This note follows a nanobody (VHH) of 126 residues through successive rounds of mutation against a STAS domain-containing protein from Nocardioides. All structures and outcomes described here were computed by a structure prediction model, and none has been tested at the bench.

Target sequence: MHEPSPLPTLLKISLVPDAPYLFLDLGGELDLSGVGEVPMHAYADRRDITTVLVDLGELTFCDATGLRTLLSFQHAQEELGRTVSVVRASPVVWRLMRICGLTERLEFTPQLDTAV

Starting design sequence: QVQLQESGGGLVQAGGSLRLSCAASERTPSILLIGWFRQGPGKEREFAAAINWNVPITYYADSVKGRFTISRDNDKNTVYLQMNSLKPDDTAVYYCAALLVNSPGSKYDPSSYSYWGQGTQVTVSS

This is the structural model for those sequences.
């Protein structure tokens, strides 16, 4: 539960394009207060980006709103013709996915092909 | 199985420099980060630096920022730790380690890392 503004967001975002990749690293707390910080259409004009890799391993909190935001991000990037894979997830994210029945919705890749 | 091998440790006077190398036996898509940890006498193993295997993202502990630089050579499957302005407090065994994709823990926590080198001693004399 978060206090209203002007408190700083507890979500940390690092977004780094290096074609053909777009790397998103989320840390801290992903909930209603941080939803607007997630860049749904990041680098949409970059046609040389084909693969989005998402690291959720530093998330310490995520609720159902946060999870739906991740799914919306995945959908938005897939609409741009990109593949989206989660390369790491914290136990809090895994637990939430099980509770919400969404374990098959987030694509996890246990291997990164060095060619991509 | 990836094997990691450190080299480049040794004895150096305060203010000096060393470059550590971490050679991976093969490039594998399962590696997300290569990190360097260190363990000083009587201390817990602590994070020093890490680099993403595929993109140029680096992380540093506050205690080494500005003095240490981590880099990689993808053609050689090797990660380097350039250590400048060394202090006696930097004396430690330095380990490289691999954090895999889907590891559940923090990249700053040694327990999150699956493969470890044997370590290389760095001793900084005053």
């Amino acid at each position: 539960m978060h206090e209203p503004s002007p408190l700083p967001t507890l979500l940390k975002i690092s977004l780094v394009p290096d074609a053909p990749y777009l790397f998103l690293d989320l840390g801290g707390e992903l909930d209603l207060s941080g939803v607007g910080e997630v860049p749904m259409h990041a680098y949409a004009d970059r046609r040389d980006i084909t693969t989005v890799l998402v690291d959720l391993g530093e998330l310490t909190f995520c609720d159902a709103t946060g999870l739906r935001t991740l799914l919306s991000f995945q959908h938005a990037q897939e609409e741009l013709g990109r593949t989206v894979s989660v390369v790491r997830a914290s136990p809090v994210v895994w637990r939430l996915m099980r509770i919400c029945g969404l374990t098959e919705r987030l694509e996890f890749t246990p291997q990164l092909d060095t060619a991509v | 199985q990836v094997q990691l091998q450190e080299s480049g440790g040794g004895l150096v006077q305060a203010g000096g420099s060393l470059r550590l190398s971490c050679a991976a036996s093969e490039r594998t898509p399962s590696i997300l980060l290569i990190g360097w940890f260190r363990q000083g006498p009587g201390k817990e193993r602590e994070f020093a630096a890490a680099i993403n295997w595929n993109v140029p993202i680096t992380y540093y502990a506050d205690s080494v920022k500005g003095r240490f630089t981590i880099s990689r050579d993808n053609d050689k499957n090797t990660v380097y730790l350039q250590m400048n302005s060394l202090k006696p407090d930097d004396t430690a065994v330095y380990y490289c380690a691999a954090l895999l994709v889907n590891s559940p823990g923090s990249k700053y926590d040694p327990s999150s890392y699956s493969y470890w080198g044997q370590g290389t001693q760095v001793t900084v004399s005053s």

Residues are numbered sequentially along each chain shown. In the starting pose, the binder leaned mostly on CDR3. Its Lys107 formed salt bridges with the target's Asp25 and Glu58, although the target's Arg88, of like charge, lay close by. Binder Leu99 packed against Arg88, Val101 against the target's Leu112, and Pro104 against its Pro91, while the backbone of binder Asn102 hydrogen-bonded with that of the target's Val87. From CDR1, binder Leu32 covered Val87 and Arg88. From CDR2, Val55, Pro56 and Ile57 met a strand-edge patch containing the target's Val16, Asp18, Tyr21 and Phe23.

### Mutant 1: I57V, S112A

Two swaps were made in the starting binder. Ile57, in CDR2, packed on the target's Val16 and Phe23; Ser112, late in CDR3, had no steady contact with the target. The I57V, S112A mutant was predicted to engage the target more strongly than the starting design did, and it became the best design so far. Val57 kept both contacts, and the neighboring Val55 of the binder now also reached the target's Asp18. The smaller side chain may have settled more easily against this patch, but the contacts do not separate the two swaps.

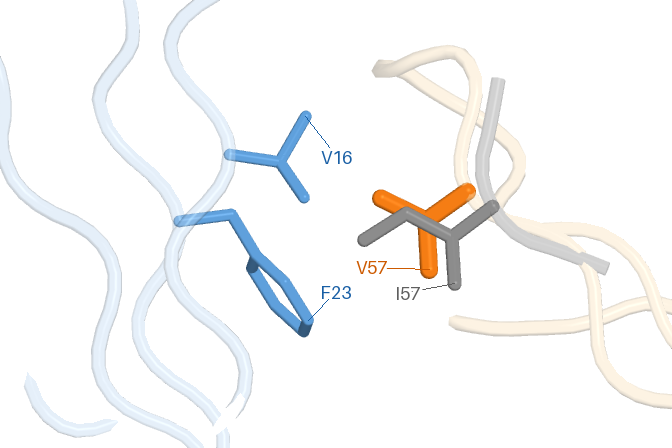
Close-up of I57V, with the old side chain in gray, the new one in orange and the target's Val16 and Phe23 in blue. In every panel, a dashed line is a polar contact in that particular model; the text goes by what most predictions agree on, which may be fewer bonds.

### Mutant 2: V55I, N102V

Val55, in CDR2, packed on the target's Asp18, Tyr21 and Phe23. Asn102, in CDR3, shared a backbone-to-backbone hydrogen bond with the target's Val87. Set against the best design so far, the V55I, N102V mutant was predicted to be a far weaker binder of the target, and it was set aside. The model offered no placement it could trust, so there were no new contacts to read. Both swaps add greasy surface, but nothing here shows which one did the harm.

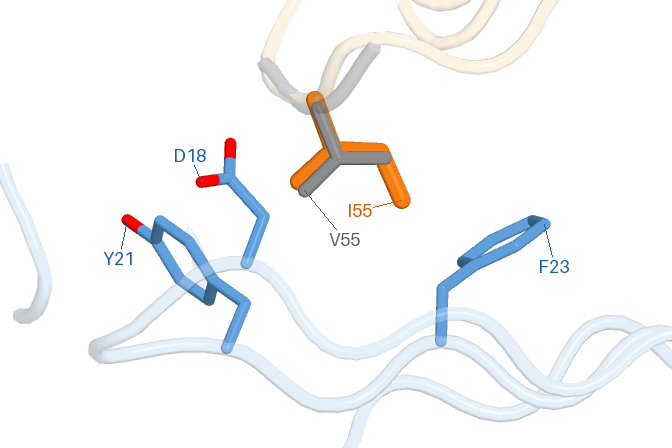
Close-up of V55I laid onto the earlier design's pose, with the target's Asp18, Tyr21 and Phe23.

### Mutant 3: P56L, Y59L, S106D

In CDR2, Pro56 packed on the target's Asp18 and Tyr59 hydrogen-bonded to its Asp25. In CDR3, Ser106 hydrogen-bonded to the target's Glu58. Once P56L, Y59L and S106D were made together, the predicted interaction with the target was severely undermined, and the best design so far stood. No reliable pose emerged. A likely contributor was charge: S106D set an acid where the binder had faced Glu58, while Y59L removed a polar group that had served Asp25.

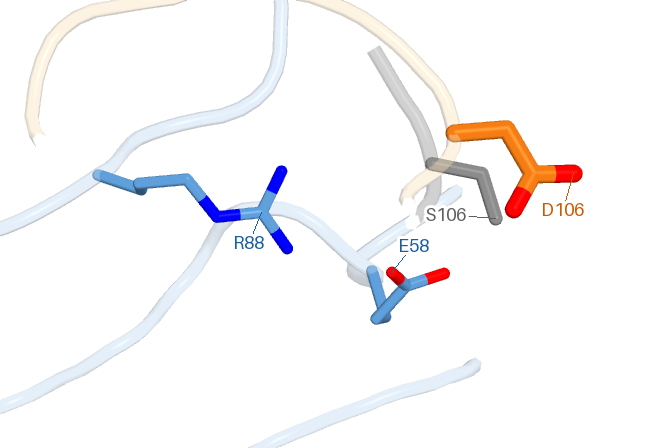
Close-up of S106D laid onto the earlier design's pose, with the target's Glu58 and Arg88.

### Mutant 4: N52F, V55I

Both swaps fell in CDR2. Asn52 only grazed the target's Phe23, whereas Val55 packed on Asp18, Tyr21 and Phe23. With the N52F, V55I mutant, binding to the target was expected to decrease relative to the best design so far, which was kept. Phe52 did gain packing on Phe23, and Ile55 held Tyr21 and Phe23 but let go of Asp18. Binder Pro29 also moved from the target's Asp113 to Gln111. The added aromatic contact evidently did not pay for itself in this setting, and the contacts do not fully say why.

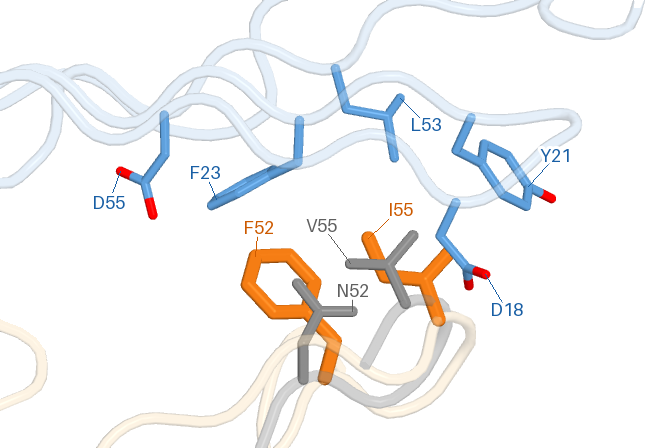
Close-up of N52F and V55I, with the target's Asp18, Tyr21, Phe23, Leu53 and Asp55.

### Mutant 5: L32N, L99R

Leu32 of CDR1 packed on the target's Val87 and Arg88, and Leu99 of CDR3 also packed on Arg88. I'd call L32N with L99R a clear loser for binding the target, as far as the prediction goes; the best design so far was unchanged. The model found no dependable pose. L99R probably hurt by bringing a positive charge towards Arg88, though L32N also gave up a hydrophobic side chain and its share cannot be separated.

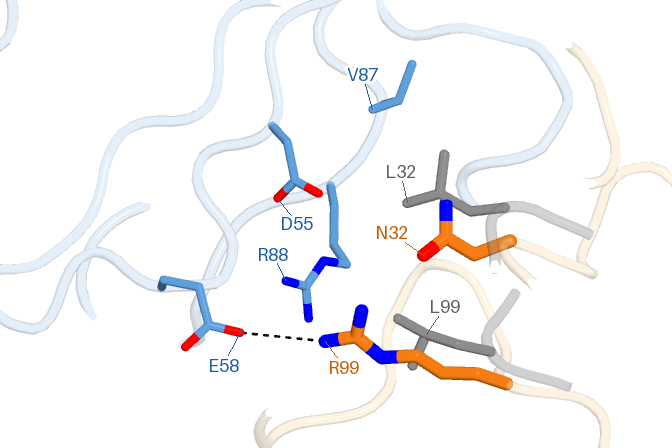
Close-up of L32N and L99R, with the target's Asp55, Glu58, Val87 and Arg88.

### Mutant 6: N52F, V55I, P104S

The CDR2 pair from mutant 4 was made again, now with a third swap in CDR3. As before, Asn52 grazed the target's Phe23 and Val55 packed on Asp18, Tyr21 and Phe23; Pro104 packed on the target's Pro91. The N52F, V55I, P104S mutant was predicted to engage the target far more strongly than the best design so far did, and it took that place. The whole pose shifted. Phe52 packed on Phe23, Ile55 on Tyr21 and Phe23, and Ser104 lay only loosely near Gly57, Arg88 and Ser90. Binder Val57 exchanged Val16 for Tyr21, and Val101 gained packing on Gln111 and a backbone-to-backbone hydrogen bond with Ala89. Because mutant 4 lacked only P104S, that swap made the difference alongside the CDR2 pair, perhaps by freeing the loop from proline's rigidity.

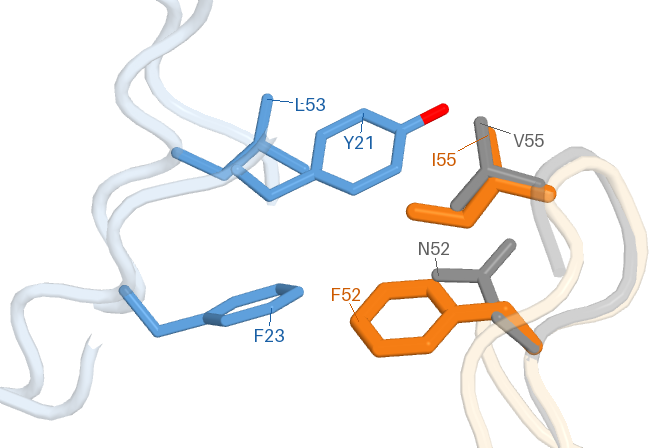
Close-up of N52F and V55I, the old binder laid onto the new pose, with the target's Tyr21, Phe23 and Leu53.

### Mutant 7: T28S, N102V, P110A

Thr28 in CDR1 and Pro110 in CDR3 had no steady contact with the target. Asn102, in the shifted pose, packed on the target's Ala115. Set against the best design so far, the T28S, N102V, P110A mutant was predicted to be a much weaker binder of the target and was not carried forward. No trustworthy pose was returned, and the earlier contacts do not explain so large a loss.

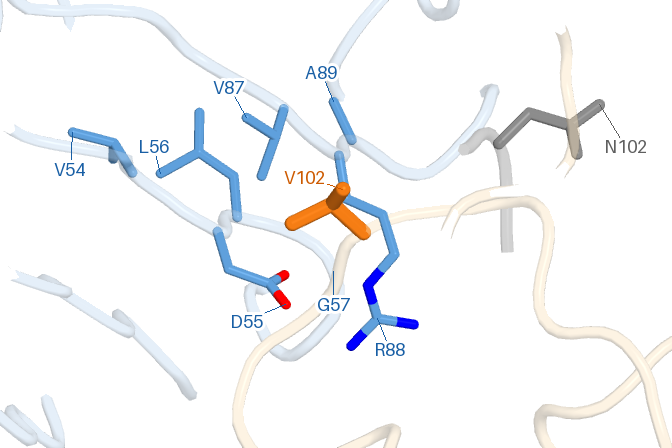
Close-up of N102V laid onto the earlier design's pose, with the target's Val87, Arg88 and Ala89 among the residues drawn.

### Mutant 8: N102V, P110A

This mutant repeated two of the previous swaps and left Thr28 alone. Asn102 again started from packing on the target's Ala115, and Pro110 from no steady contact. Once N102V and P110A were made, the predicted interaction with the target was badly undermined, and the best design so far remained in place. Again there was no reliable pose. T28S was therefore not needed for the failure, but N102V and P110A remained entangled.

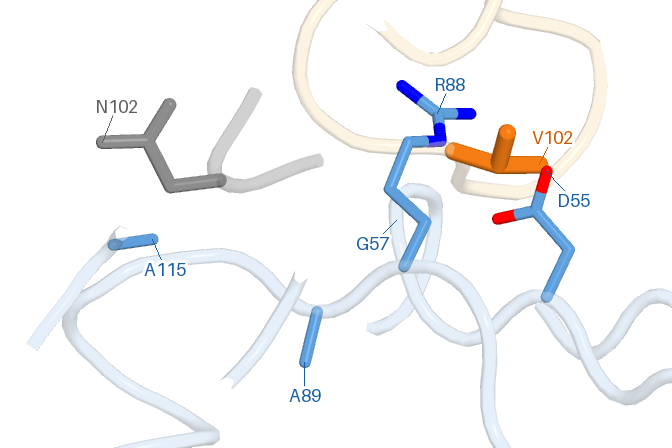
Close-up of N102V laid onto the earlier design's pose, with the target's Asp55, Gly57, Arg88, Ala89 and Ala115.

### Mutant 9: L99Y, V101W, N102W

Three CDR3 residues were swapped. Leu99 packed on the target's Arg88; Val101 packed on Gln111 and Leu112 and hydrogen-bonded, backbone to backbone, with Ala89; Asn102 packed on Ala115. With the L99Y, V101W, N102W mutant, binding to the target was expected to decrease sharply relative to the best design so far, which was retained. No confident placement survived. Three large aromatic rings were probably too bulky for a stretch that had sat close to the target.

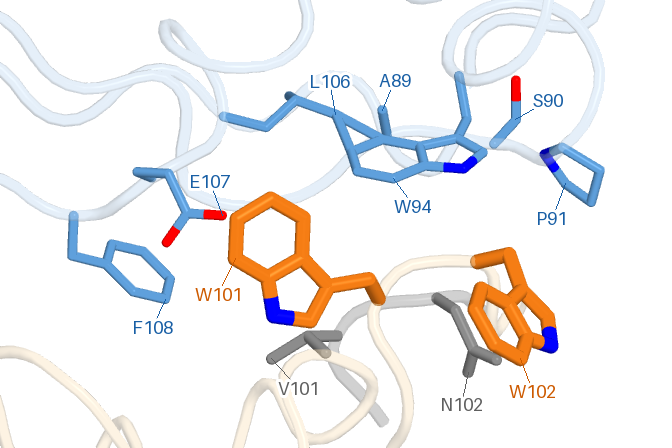
Close-up of V101W and N102W, with the target's Ala89, Pro91, Trp94 and Phe108 among the residues drawn.

### Mutant 10: Y59G, G105W

Tyr59 of CDR2 now only grazed the target's Phe23. Gly105 of CDR3 used its backbone to hydrogen-bond with the backbone of the target's Gly57 and with Arg88. I'd call Y59G with G105W a heavy loser for binding the target, on the prediction, and the best design so far was kept. The model reached no firm pose. Tryptophan's bulk, placed where glycine had let the backbones come together, is the likelier problem, although the pair was not split.

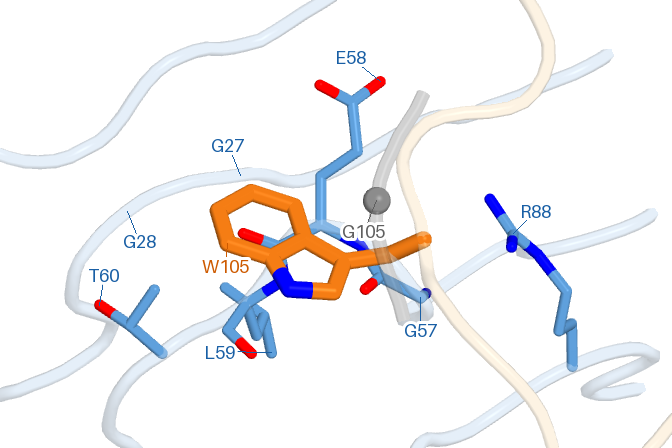
Close-up of G105W laid onto the earlier design's pose, with the target's Gly57, Glu58 and Arg88 among the residues drawn.

### Mutant 11: F52N, S104P

These swaps restored the starting residues at two positions. Phe52 packed on the target's Phe23, and Ser104 sat loosely near Gly57, Arg88 and Ser90. The F52N, S104P mutant was predicted to engage the target far less strongly than the best design so far did, and it was dropped. Asn52 merely skimmed Phe23, and Pro104 touched little beyond Arg88. The pose shifted, so that binder Pro56 returned to Asp18, Val57 to Val16 and Tyr59 to Asp25, while Val101 lost Ala89 and Gln111. The likely cost was the loss of aromatic packing together with the Val101 contacts.

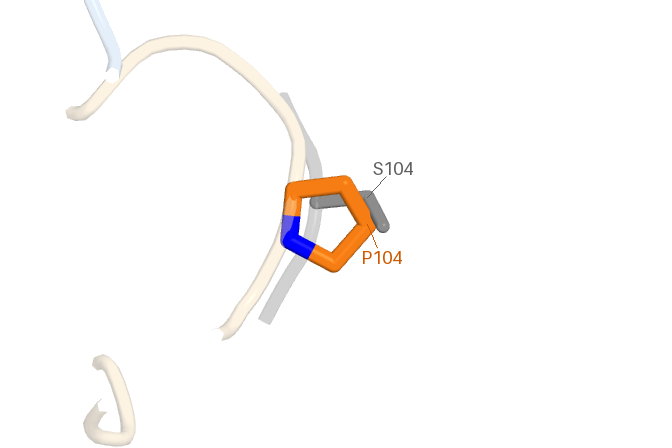
Close-up of S104P, the old binder laid onto the new pose, with no target residue near enough to be drawn.

### Mutant 12: F52S, N102Y

Phe52 of CDR2 packed on the target's Phe23, and Asn102 of CDR3 on its Ala115. Set against the best design so far, the F52S, N102Y mutant was predicted to be a far weaker binder of the target and went no further. It gave no dependable pose. Serine is too small and polar to replace phenylalanine's packing, which may explain part of the loss; the effect of Tyr102 could not be told apart.

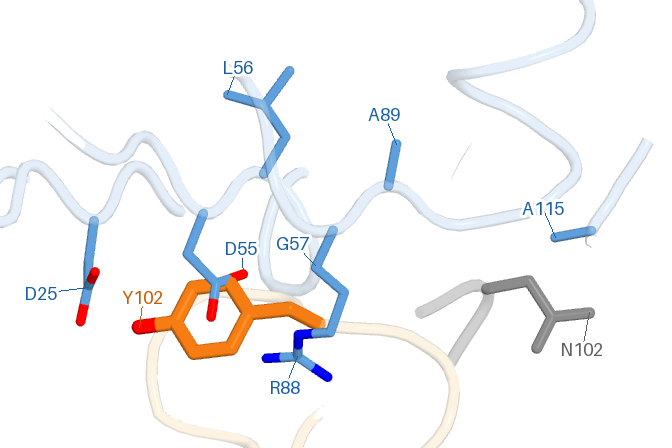
Close-up of N102Y laid onto the earlier design's pose, with the target's Asp55, Arg88, Ala89 and Ala115 among the residues drawn.

### Mutant 13: F52Y, S103I

Phe52 packed on the target's Phe23, and Ser103 of CDR3 hydrogen-bonded to its Arg88. Once F52Y and S103I were made, the predicted interaction with the target was strongly undermined, and the best design so far was untouched. Tyr52 kept Phe23 and added a hydrogen bond to Asp55, but Ile103 only brushed Arg88. In the shifted pose, Val101 lost Ala89 and Gln111, although binder Tyr59, Ser106 and Lys107 gained hydrogen bonds to the target's acids. Ile103 could not replace serine's polar contact, a plausible part of the loss.

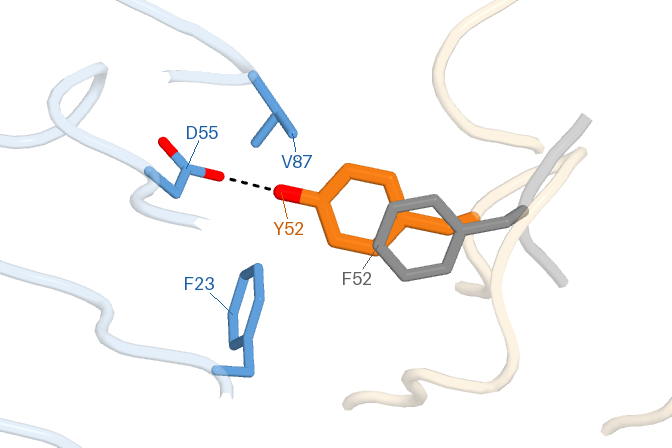
Close-up of F52Y, with the target's Phe23, Asp55 and Val87.

### Mutant 14: L32N, V101P

Leu32 packed on the target's Val87 and Arg88. Val101 packed on Gln111 and Leu112 and paired with Ala89 through the backbone. With the L32N, V101P mutant, binding to the target was expected to stay about level with the best design so far, which was therefore kept. Asn32 hydrogen-bonded to the backbone of Val87, while Pro101 kept the Ala89 bond and added a backbone hydrogen bond to Trp94. These polar contacts may have offset the lost hydrophobic packing.

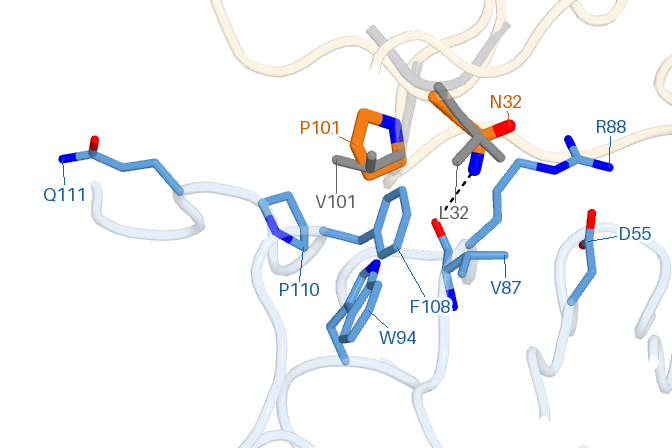
Close-up of L32N and V101P, with the target's Val87, Arg88, Trp94 and Gln111 among the residues drawn.

### Mutant 15: L33E, N102V

Leu33 of CDR1 had no steady contact with the target, and Asn102 packed on its Ala115. I'd call L33E with N102V a winner for binding the target, by the prediction, and it became the best design so far. Val102 packed on Pro91 and Trp94, a hydrophobic match that probably helped. Glu33 still touched nothing steadily, so its part is unclear. Elsewhere, binder Phe52 moved from Phe23 to Val87, Ile55 left Tyr21, Val57 reached Leu53, and Ser103 gained a backbone-to-backbone hydrogen bond with Ala89.

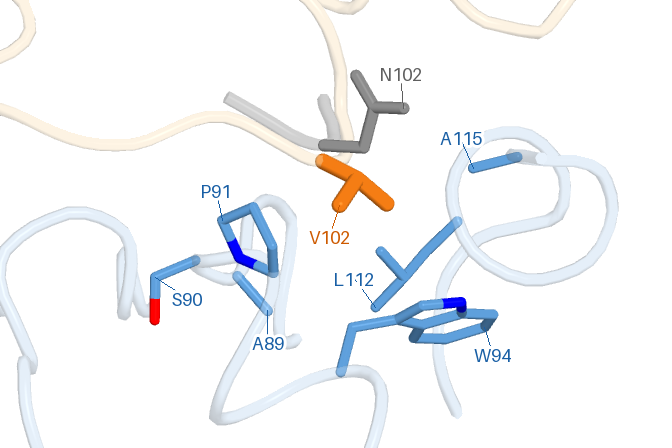
Close-up of N102V, with the target's Ala89, Ser90, Pro91, Trp94, Leu112 and Ala115.

### Mutant 16: T58A, S104E, G105P

Thr58 of CDR2 only grazed the target's Phe23, and Ser104 sat loosely by Gly57, Arg88, Ser90 and Pro91. Gly105 held backbone hydrogen bonds with Gly57 and Arg88. The T58A, S104E, G105P mutant was predicted to engage the target far less strongly than the best design so far did, and it was rejected. No reliable pose resulted. Proline's rigid ring probably disturbed the backbone contacts at position 105, though the three swaps were not separated.

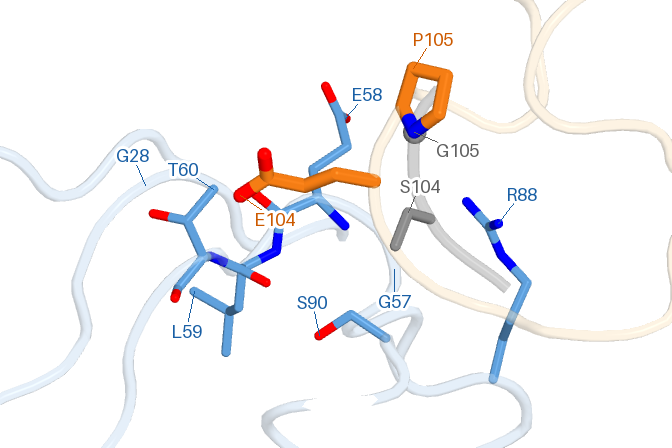
Close-up of S104E and G105P laid onto the earlier design's pose, with the target's Gly57, Glu58, Arg88 and Ser90 among the residues drawn.

### Mutant 17: L32Y, Y108G

Leu32 packed on the target's Val87 and Arg88, and Tyr108 of CDR3 lightly touched its Asp25. Set against the best design so far, the L32Y, Y108G mutant was predicted to be a far weaker binder of the target, and it was not adopted. The model settled on no firm pose. Tyrosine may have been too large for leucine's place, but the loss of Tyr108 could equally have mattered.

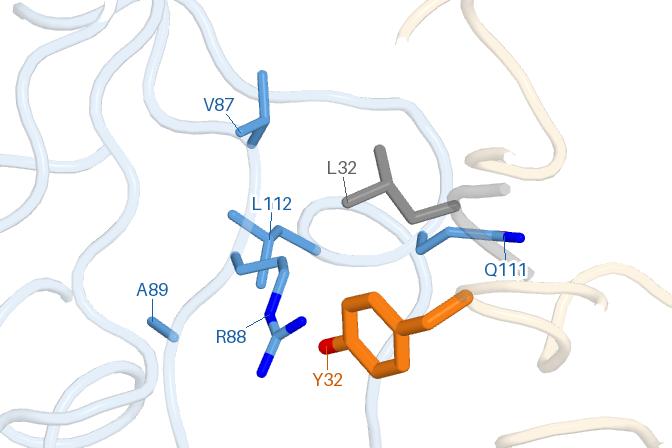
Close-up of L32Y, with the target's Val87, Arg88, Ala89, Gln111 and Leu112.

### The final design and what this target wants

The overall best was mutant 15, which carried I57V, S112A, N52F, V55I, P104S, L33E and N102V. It was predicted to bind far more strongly than the starting design, with a confidently modelled interface.

Final design sequence: QVQLQESGGGLVQAGGSLRLSCAASERTPSILEIGWFRQGPGKEREFAAAIFWNIPVTYYADSVKGRFTISRDNDKNTVYLQMNSLKPDDTAVYYCAALLVVSSGSKYDPSAYSYWGQGTQVTVSS

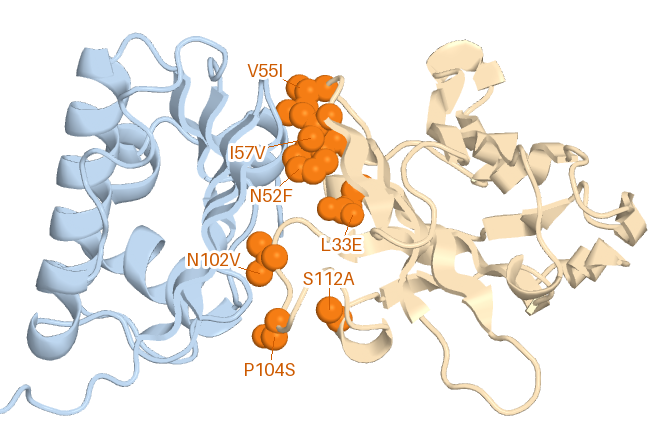
The whole final complex, with the target in pale blue, the binder in pale orange and the side chains that differ from the start as orange spheres.

The predictions favored a binder that lays a hydrophobic CDR2 and a close-fitting CDR3 across this target. In CDR2, a small hydrophobic residue at position 57 suited Tyr21, Phe23 and Leu53. Phenylalanine at 52 did well only once serine stood at 104, and asparagine, serine and tyrosine at 52 all fared badly, each alongside another swap. Serine at 104, replacing proline, had the clearest support of any single swap, but only with Phe52 and Ile55 present.

In CDR3, position 102 favored valine facing Pro91 and Trp94, though only in company with Glu33; three other combinations containing N102V failed. Position 101 served best as a modest residue whose backbone could meet Ala89; valine and proline were both tolerated there. Glycine at 105 let the backbone reach Gly57 and Arg88, and serine at 103 offered Arg88 a polar partner. Lys107, never altered, answered the acidic Asp25. Leucine at 32 and 99 covered Val87 and Arg88, with asparagine at 32 acceptable in one pairing and not in another.

The predictions counsel against large aromatics at 99, 101, 102 and 105, a positive charge at 99 beside Arg88, an acid at 106 facing Glu58, and proline at 105. Each of these failed only in combination, so they are cautions rather than rules.